# Nanobody design against a MoaD/ThiS family protein

The target was a MoaD/ThiS family protein from a Chloroflexota bacterium.

Target sequence: MTPDVIATVRIRIRPYADFGRFFSAEPGQTCVVSIEEGATVGDLLEAHGIEASVRVTLGVNNQLAARETQLKDGDNLEVLAPMSGGSTQ

Starting nanobody, numbered sequentially along the chain: QVQLVESGGGSVQAGGSLRLSCAASGYTSSLRILGWFRQAPGKEREGVAALFRRVGVTYYADSVKGRFTVSLDNAKNTVYLQMNSLKPEDTALYYCAATPRNFVRALDPEKYDYWGQGTQVTVSA

A model of the two together, with the target as the first chain:
């Protein structure tokens, strides 16, 4: 019966710098999206027009994350410009 | 292996509506992007609509925005294209396509791995 229906999760996204344009948001403003359970940060970014080759710094729930990071219901995702000199957030 | 079979094509007068279906079978759980393309005689195949499966984001060609809607029924592994307010210039062979890869330009046919055989849509004035 279930689980031939794929569950969705809600993600809060805070794009910084000029990344707001990919989400129709002002820098630092939050938008909420619903995505399939098991989707990654990379899935979300590419669907919104941010190519895999674009360098970004990513945070999920105030921890450094990667494009391969899976998103869970209620996660807060931050998309920032990469730091000069390879510094982490 | 993924197989795609389109259906729902036909003839309709301008202003009418049609709903195309694309039934997917095989290893469909890996698919990331599902798209509809069309090709009129003497023209190159062009993207019509695409849907990012895991994220639910959709893209449309400018010529069909507001008239066409792409959707997915995960339980049936079926992608639909609802076509409203049809025009004679919408006449074409419509193809369903799918890929397990993500890419930004979802309406680019060169990036898709799996293709259906097409279903004809003819819109008369």
């Amino acid at each position: 019966m279930t689980p031939d229906v794929i569950a969705t999760v809600r993600i809060r996204i805070r794009p910084y710098a000029d990344f707001g344009r990919f989400f129709s948001a002002e820098p630092g403003q939050t938008c909420v999206v619903s995505i399939e359970e098991g989707a990654t940060v990379g899935d979300l970014l590419e669907a919104h027009g941010i190519e895999a080759s674009v360098r970004v710094t990513l945070g999920v729930n105030n921890q450094l994350a990667a494009r391969e990071t899976q998103l869970k219901d209620g996660d807060n995702l931050e998309v920032l410009a990469p730091m000069s000199g390879g510094s982490t957030q | 292996q993924v197989q795609l079979v389109e259906s729902g094509g036909g003839s309709v007068q301008a202003g009418g509506s049609l709903r195309l279906s694309c039934a997917a079978s095989g290893y469909t759980s890996s698919l990331r992007i599902l798209g509809w393309f069309r090709q009129a005689p003497g023209k190159e195949r062009e993207g019509v609509a695409a849907l990012f499966r895991r994220v639910g984001v959709t893209y449309y060609a400018d010529s069909v925005k507001g008239r066409f809607t792409v959707s997915l029924d995960n339980a049936k592994n079926t992608v639909y294209l609802q076509m409203n307010s049809l025009k004679p210039e919408d006449t074409a062979l419509y193809y369903c396509a799918a890929t397990p890869r993500n890419f930004v330009r979802a309406l680019d046919p060169e990036k898709y791995d799996y293709w259906g055989q097409g279903t004809q849509v003819t819109v008369s004035a």

All structures and binding changes here were computed by structure prediction, and none was measured in the lab.

## 1. V55->I/V104->A

The binder's V55, in CDR2, lay against target I35, D43, L44 and A47, while its V104, in CDR3, rested on target loop residues G49 and E51. The predicted binding call for the pair was a large loss. The candidate could not be placed reliably on the target, and this test alone could not separate the effect of enlarging one valine from that of shrinking the other. The starting design remained the current lead.

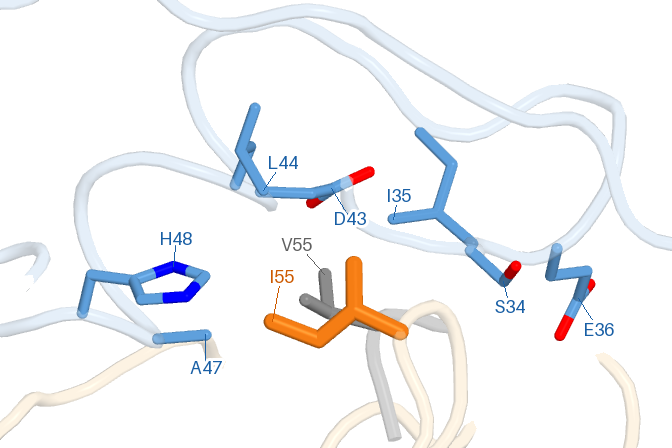
V55->I laid onto the earlier pose near target I35, D43, L44 and A47, with the old side chain gray, the new one orange and target residues blue. Each close-up shows one of several predicted models, with close polar atoms joined by dashes; a bond that most other predictions lack is treated as absent in the text.

## 2. V55->I

This candidate only added a methylene group to binder V55, which sat between target strand residue I35 and helix residues D43, L44 and A47. It was evaluated for its predicted effect on binding, and the call was strongly unfavorable. No dependable complex emerged. Isoleucine is chemically suited to this largely hydrophobic patch, so the contacts did not explain the loss.

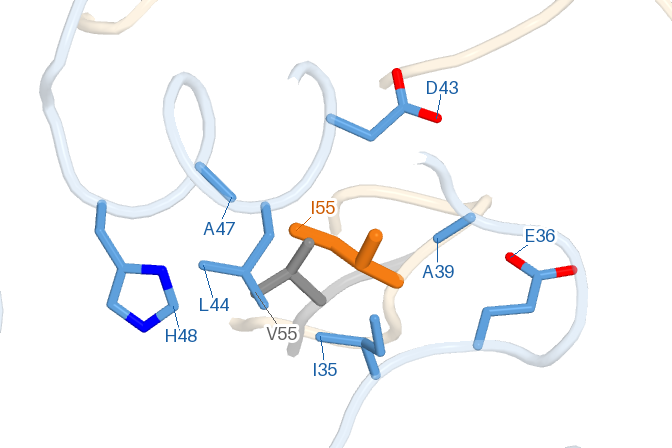
V55->I beside target I35, D43, L44 and A47.

## 3. N102->S

Binder N102, in CDR3, hydrogen-bonded to target D43 and leaned on E46. In the prediction, serine appeared highly detrimental to binding. The binder's position became uncertain. Serine can also donate a hydrogen bond, but it is shorter and may have reached D43 less easily in this background.

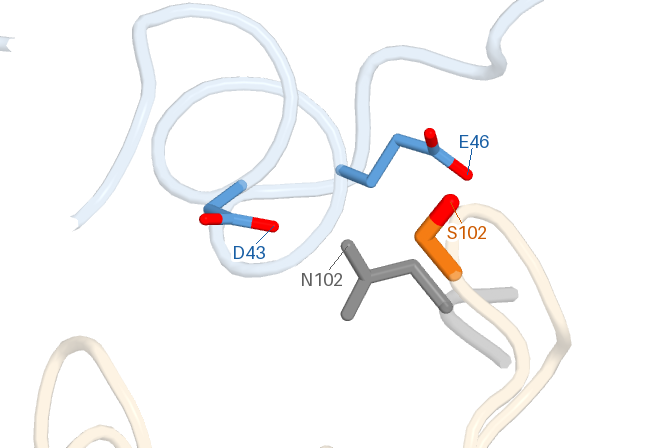
N102->S laid onto the earlier pose, with target D43 and E46.

## 4. R54->D/Y59->F/V104->D

Binder R54, in CDR2, made a backbone-to-backbone hydrogen bond with target E36, lay along E36 and A39, and formed a salt bridge with D43. Binder Y59, also in CDR2, hydrogen-bonded to the backbone of target A47, and binder V104 touched target G49 and E51. The modelled hold on the target was much looser, with no trustworthy pose. The aspartates would probably be repelled by this acidic surface, and phenylalanine lacks tyrosine's hydroxyl, but no single mutation could be blamed.

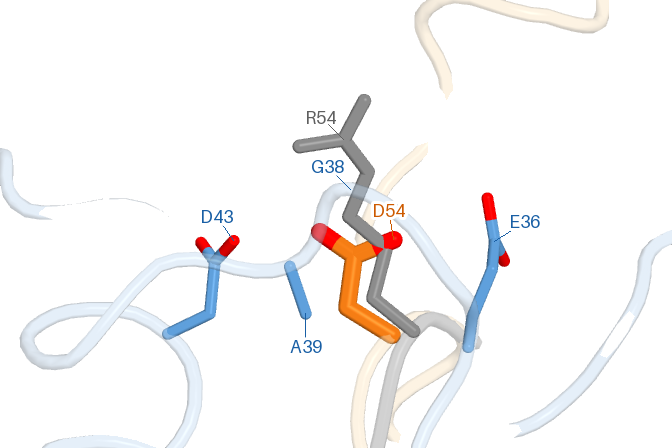
R54->D laid onto the earlier pose, with target E36, A39 and D43.

## 5. V55->I/Y59->K

This candidate changed binder V55, on the target's I35 and L44 patch, together with Y59, which bonded to the backbone of target A47. The predicted binding call was a gain, and the candidate became the current lead.

I55 kept valine's contacts with target I35, D43, L44 and A47, while K59 only grazed A47. Since V55->I alone had done badly, lysine made the difference in this pairing, though it was not tested alone. Its positive charge may have suited the acidic target, but no direct contact accounted for the gain.

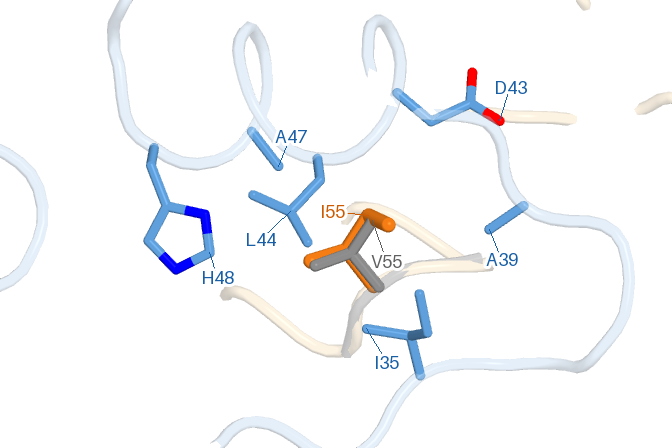
V55->I among target I35, D43, L44 and A47.

## 6. R53->S/K59->L

In the current lead's CDR2, R53 formed a salt bridge with target E36, and K59 brushed target A47. The predicted effect of replacing both was strongly unfavorable. The model found no convincing arrangement for the complex. Both mutations removed positive charge, which plausibly weakened attraction to the target's carboxylates, although their shares were not separated.

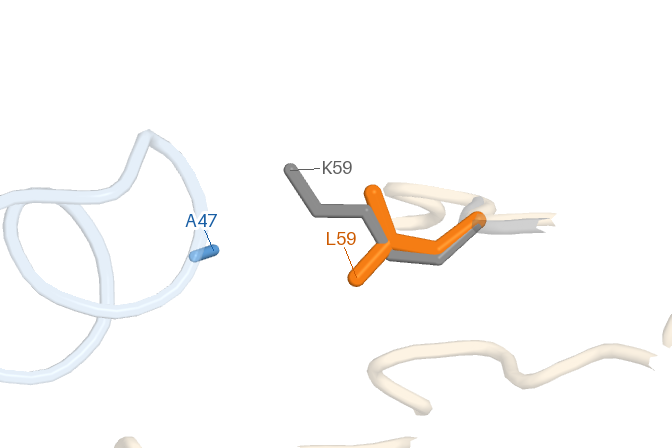
K59->L laid onto the earlier pose, with target A47.

## 7. R54->W/I55->N/F103->I

Binder R54 engaged target E36, A39 and D43, and binder I55 covered the patch around target I35 and L44. F103, in the binder's CDR3, made only slight contact with target E46. The combination appeared inconsequential for predicted binding and was not kept.

The binder did, however, adopt a different pose. W54 just reached target A47, N55 hydrogen-bonded to that residue's backbone, and I103 lay against target E36. The result therefore said little about whether the original pose could tolerate these side chains.

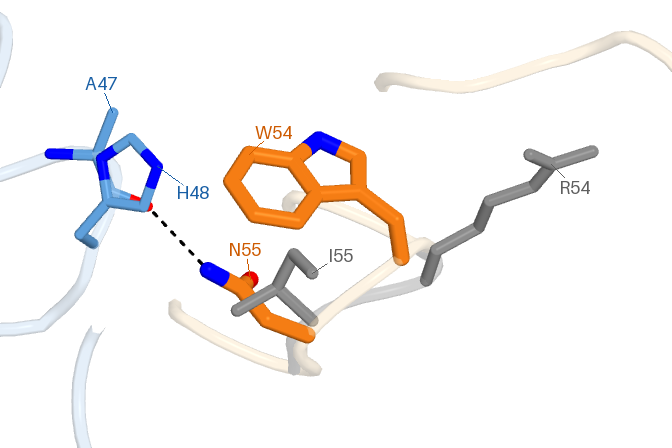
I55->N and R54->W near target A47 and H48, with the old binder laid onto the new pose.

## 8. R54->L

Binder R54 still had its backbone bond to target E36, its contact with A39 and its salt bridge to D43. With leucine there, the computed hold on the target was far looser, and the binding mode was unresolved. Leucine can keep a backbone bond but cannot pair with a carboxylate, so this lead may have depended on the bridge to D43.

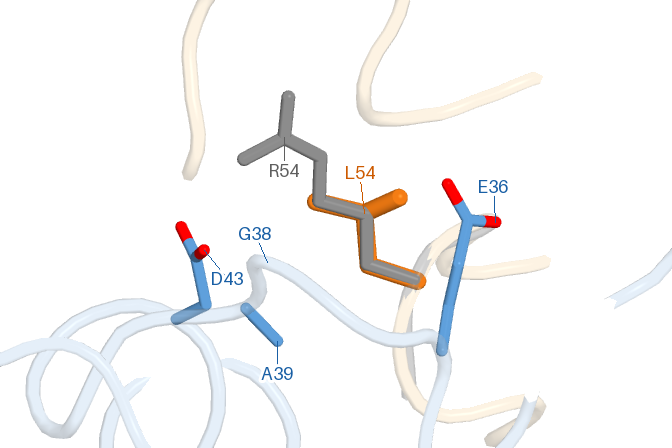
R54->L laid onto the earlier pose, with target E36, A39 and D43.

## 9. N102->S

Serine again replaced binder N102, which bonded to target D43 and touched E46, this time alongside I55 and K59. The predicted binding call was a large loss. No reliable pose was found, suggesting that the CDR2 mutations did not help the loop accommodate a shorter donor.

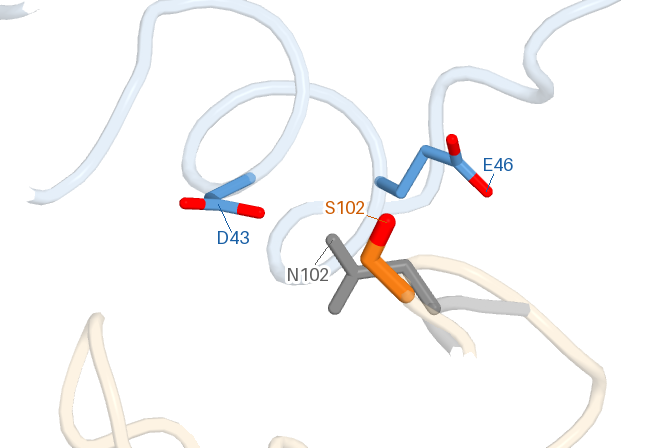
N102->S laid onto the earlier pose beside target D43 and E46.

## 10. R32->K/N102->S/V104->A

Binder R32, in CDR1, formed a salt bridge with target D43, to which binder N102 also hydrogen-bonded. Binder V104 rested on target E46, G49 and E51. The three mutations were evaluated together, and the predicted effect on binding was favorable. This candidate became the current lead.

K32 kept the salt bridge and S102 the hydrogen bond, and both now also nestled against target D43, with S102 still touching E46. A104 retained valine's contacts and added a hydrogen bond from its backbone to target E46. Elsewhere, binder F52 gained contact with target E46, binder K59 bonded to the backbone of target A47, and binder R54 lost its bridge to target D43.

Each new side chain was smaller, so together they may have let the loops settle closer to the helix. That would fit serine working here after faring badly alone, but no one mutation could take the credit.

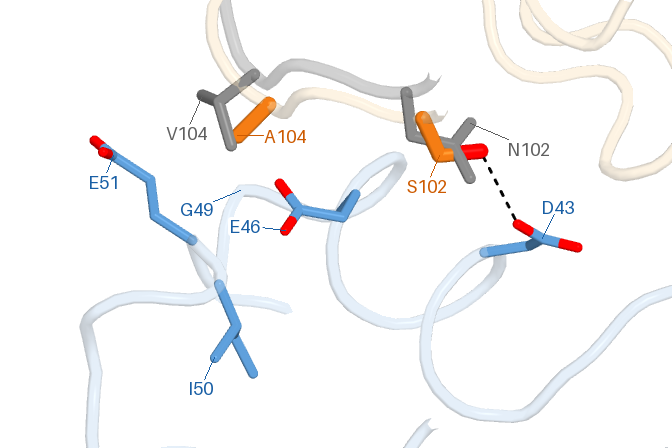
V104->A and N102->S with target D43, E46, G49 and E51.

## 11. F52->H

Binder F52, in CDR2, laid its ring against target helix residues E46 and A47. Histidine appeared highly detrimental to predicted binding, leaving no credible pose. Its smaller, more polar ring was probably a poorer cover for the methyl group of A47 and the aliphatic part of E46.

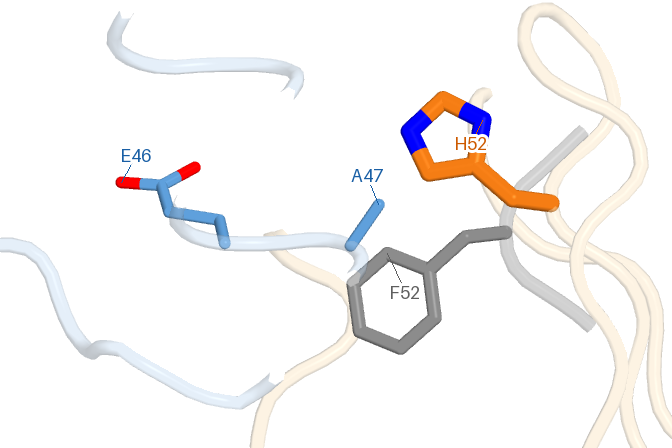
F52->H next to target E46 and A47.

## 12. R105->K

Binder R105, in CDR3, formed a salt bridge with target E51. With lysine, the modelled hold on the target was neither tighter nor looser, and the current lead kept its arginine. K105 made only marginal contact with E51, suggesting that the bridge was dispensable, at least while a positive charge stayed nearby.

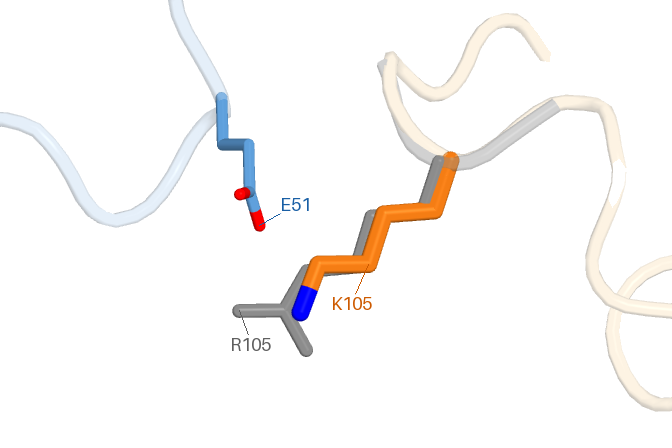
R105->K near target E51.

## 13. R54->K/F103->Y

Binder R54 now lay along target E36, G38 and A39, pairing backbones with E36 and hydrogen-bonding to the backbone of E37. Binder F103 only skimmed target E46. The predicted binding call was a large loss, and the complex could not be modelled with confidence. Both mutations were conservative, and the contacts did not reveal whether the lost guanidinium or the added hydroxyl mattered.

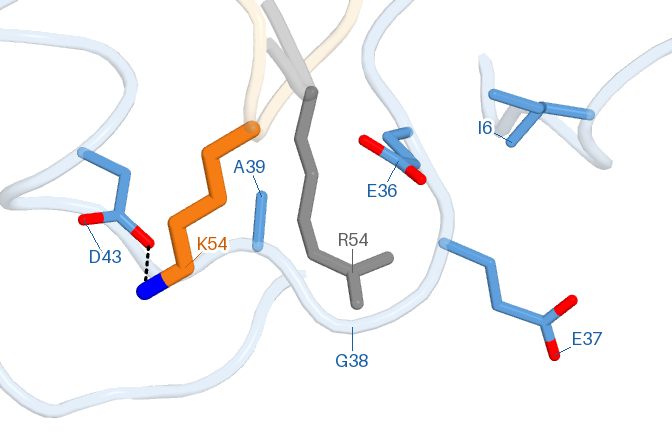
R54->K with target E36, E37, G38 and A39.

## 14. R54->L

Leucine was tried again at binder position 54, where arginine now touched target E36 through A39 but no longer bridged to D43. The call on predicted binding was favorable, and the candidate became the current lead.

L54 kept the backbone bond to target E36 and the contacts with E36 and A39, while giving up those with E37 and G38. Neighboring binder R53 regained its salt bridge with target E36. The contrast with candidate 8 suggested that arginine became replaceable once the mutations of candidate 10 had released it from D43. A compact nonpolar side chain may then have been enough beside A39.

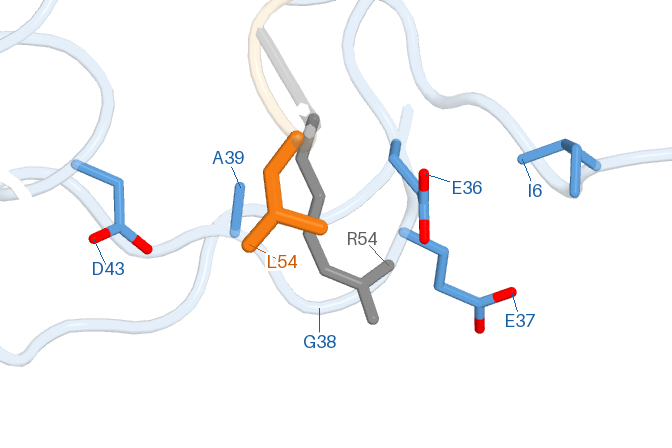
R54->L with target E36, E37, G38 and A39.

## 15. V57->H/F103->Y/A104->R

Binder V57, in CDR2, sat against target A47 and H48, and binder F103 lightly touched target E46. Binder A104 bonded through its backbone to target E46 and lay close to G49 and E51. The set appeared highly detrimental to predicted binding, and gave no reliable pose. Histidine may have suited valine's small nonpolar site poorly, and arginine may have been too bulky despite its complementary charge. F103->Y had now featured in two large losses, though never alone.

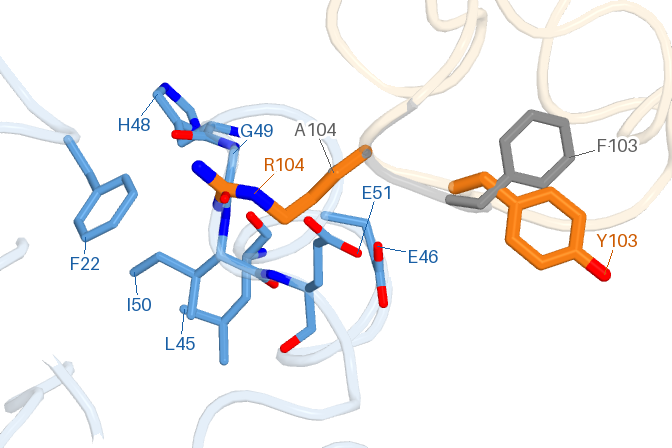
A104->R and F103->Y laid onto the earlier pose, with target E46, G49 and E51.

## 16. R53->Y/V57->F/S102->R

Binder R53 bridged to target E36, binder V57 touched target A47 and H48, and binder S102 hydrogen-bonded to target D43 beside E46. The computed hold on the target was much looser, with the binder's placement left in doubt. The candidate gave up a salt bridge and put large side chains at two close contacts, any of which could have contributed.

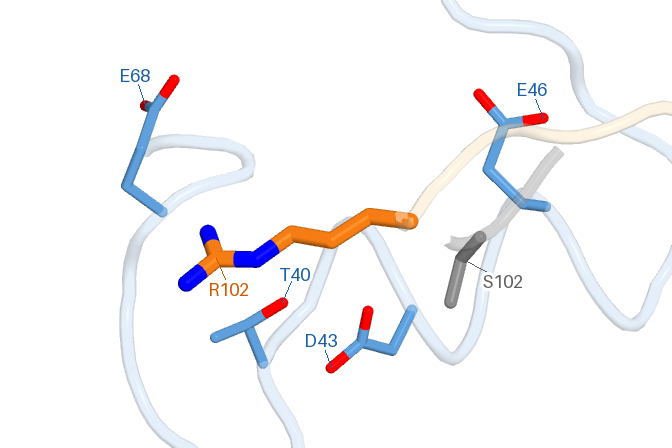
S102->R laid onto the earlier pose, with target D43 and E46.

## 17. T99->A/E110->G

Binder T99 and E110, both in CDR3, had no persistent contact with the target. The predicted binding call was no change, and the pair was not kept. A99 and G110 also stayed clear of the target, which probably explained the lack of effect.

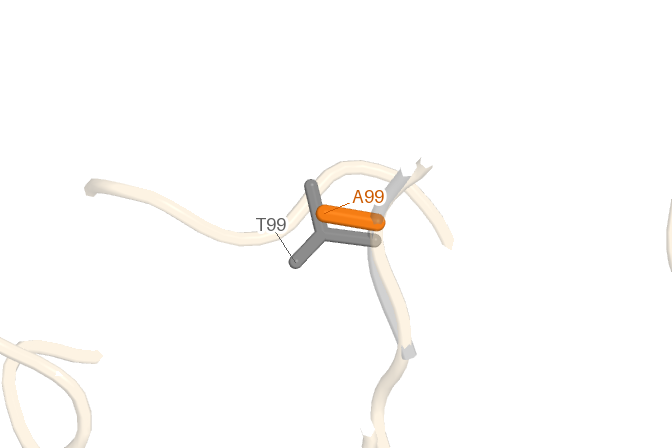
T99->A, with no target residue close enough to be drawn.

## The final design and what the target favors

The best design was candidate 14, carrying R32->K/R54->L/V55->I/Y59->K/N102->S/V104->A. Its interface was modelled with confidence, and its predicted binding was far better than that of the starting nanobody.

Final sequence: QVQLVESGGGSVQAGGSLRLSCAASGYTSSLKILGWFRQAPGKEREGVAALFRLIGVTKYADSVKGRFTVSLDNAKNTVYLQMNSLKPEDTALYYCAATPRSFARALDPEKYDYWGQGTQVTVSA

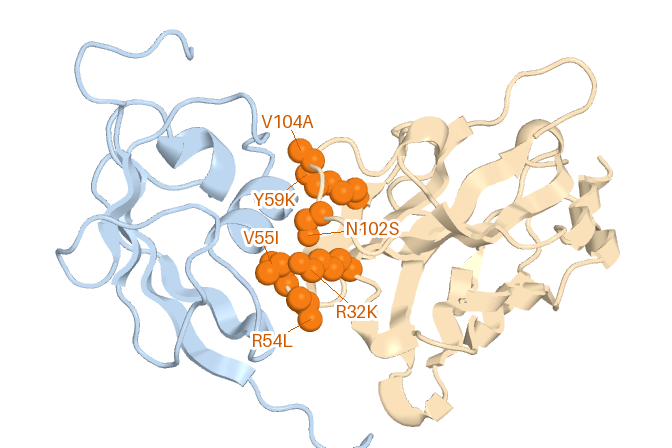
The final complex, with the target pale blue, the binder pale orange and side chains that differ from the start shown as orange spheres.

The predictions favored nonpolar CDR2 side chains over the target's helix and adjoining strand. Binder F52 covered target E46 and A47, I55 met I35 and L44, and V57 met A47 and H48. L54 sat beside target A39 and paired backbones with E36, and framework N74 touched target I6.

Around this core, the models favored positive charges and hydrogen-bond donors. Binder K32 paired with target D43, R53 with E36 and K59 with the backbone of A47. R105 paired with target E51, although lysine did about as well. Small residues at binder positions 102 and 104, introduced together with K32, suited target D43 and E46.

The predictions argued against histidine at binder position 52. Less directly, because those mutations came in groups, they disfavored new acidic residues at the interface, loss of positive charge at 53 and 59, tyrosine at 103, and bulky side chains at 57, 102 and 104. They also favored judging mutations in context, since V55->I, N102->S and R54->L each caused a large predicted loss before becoming part of the best design.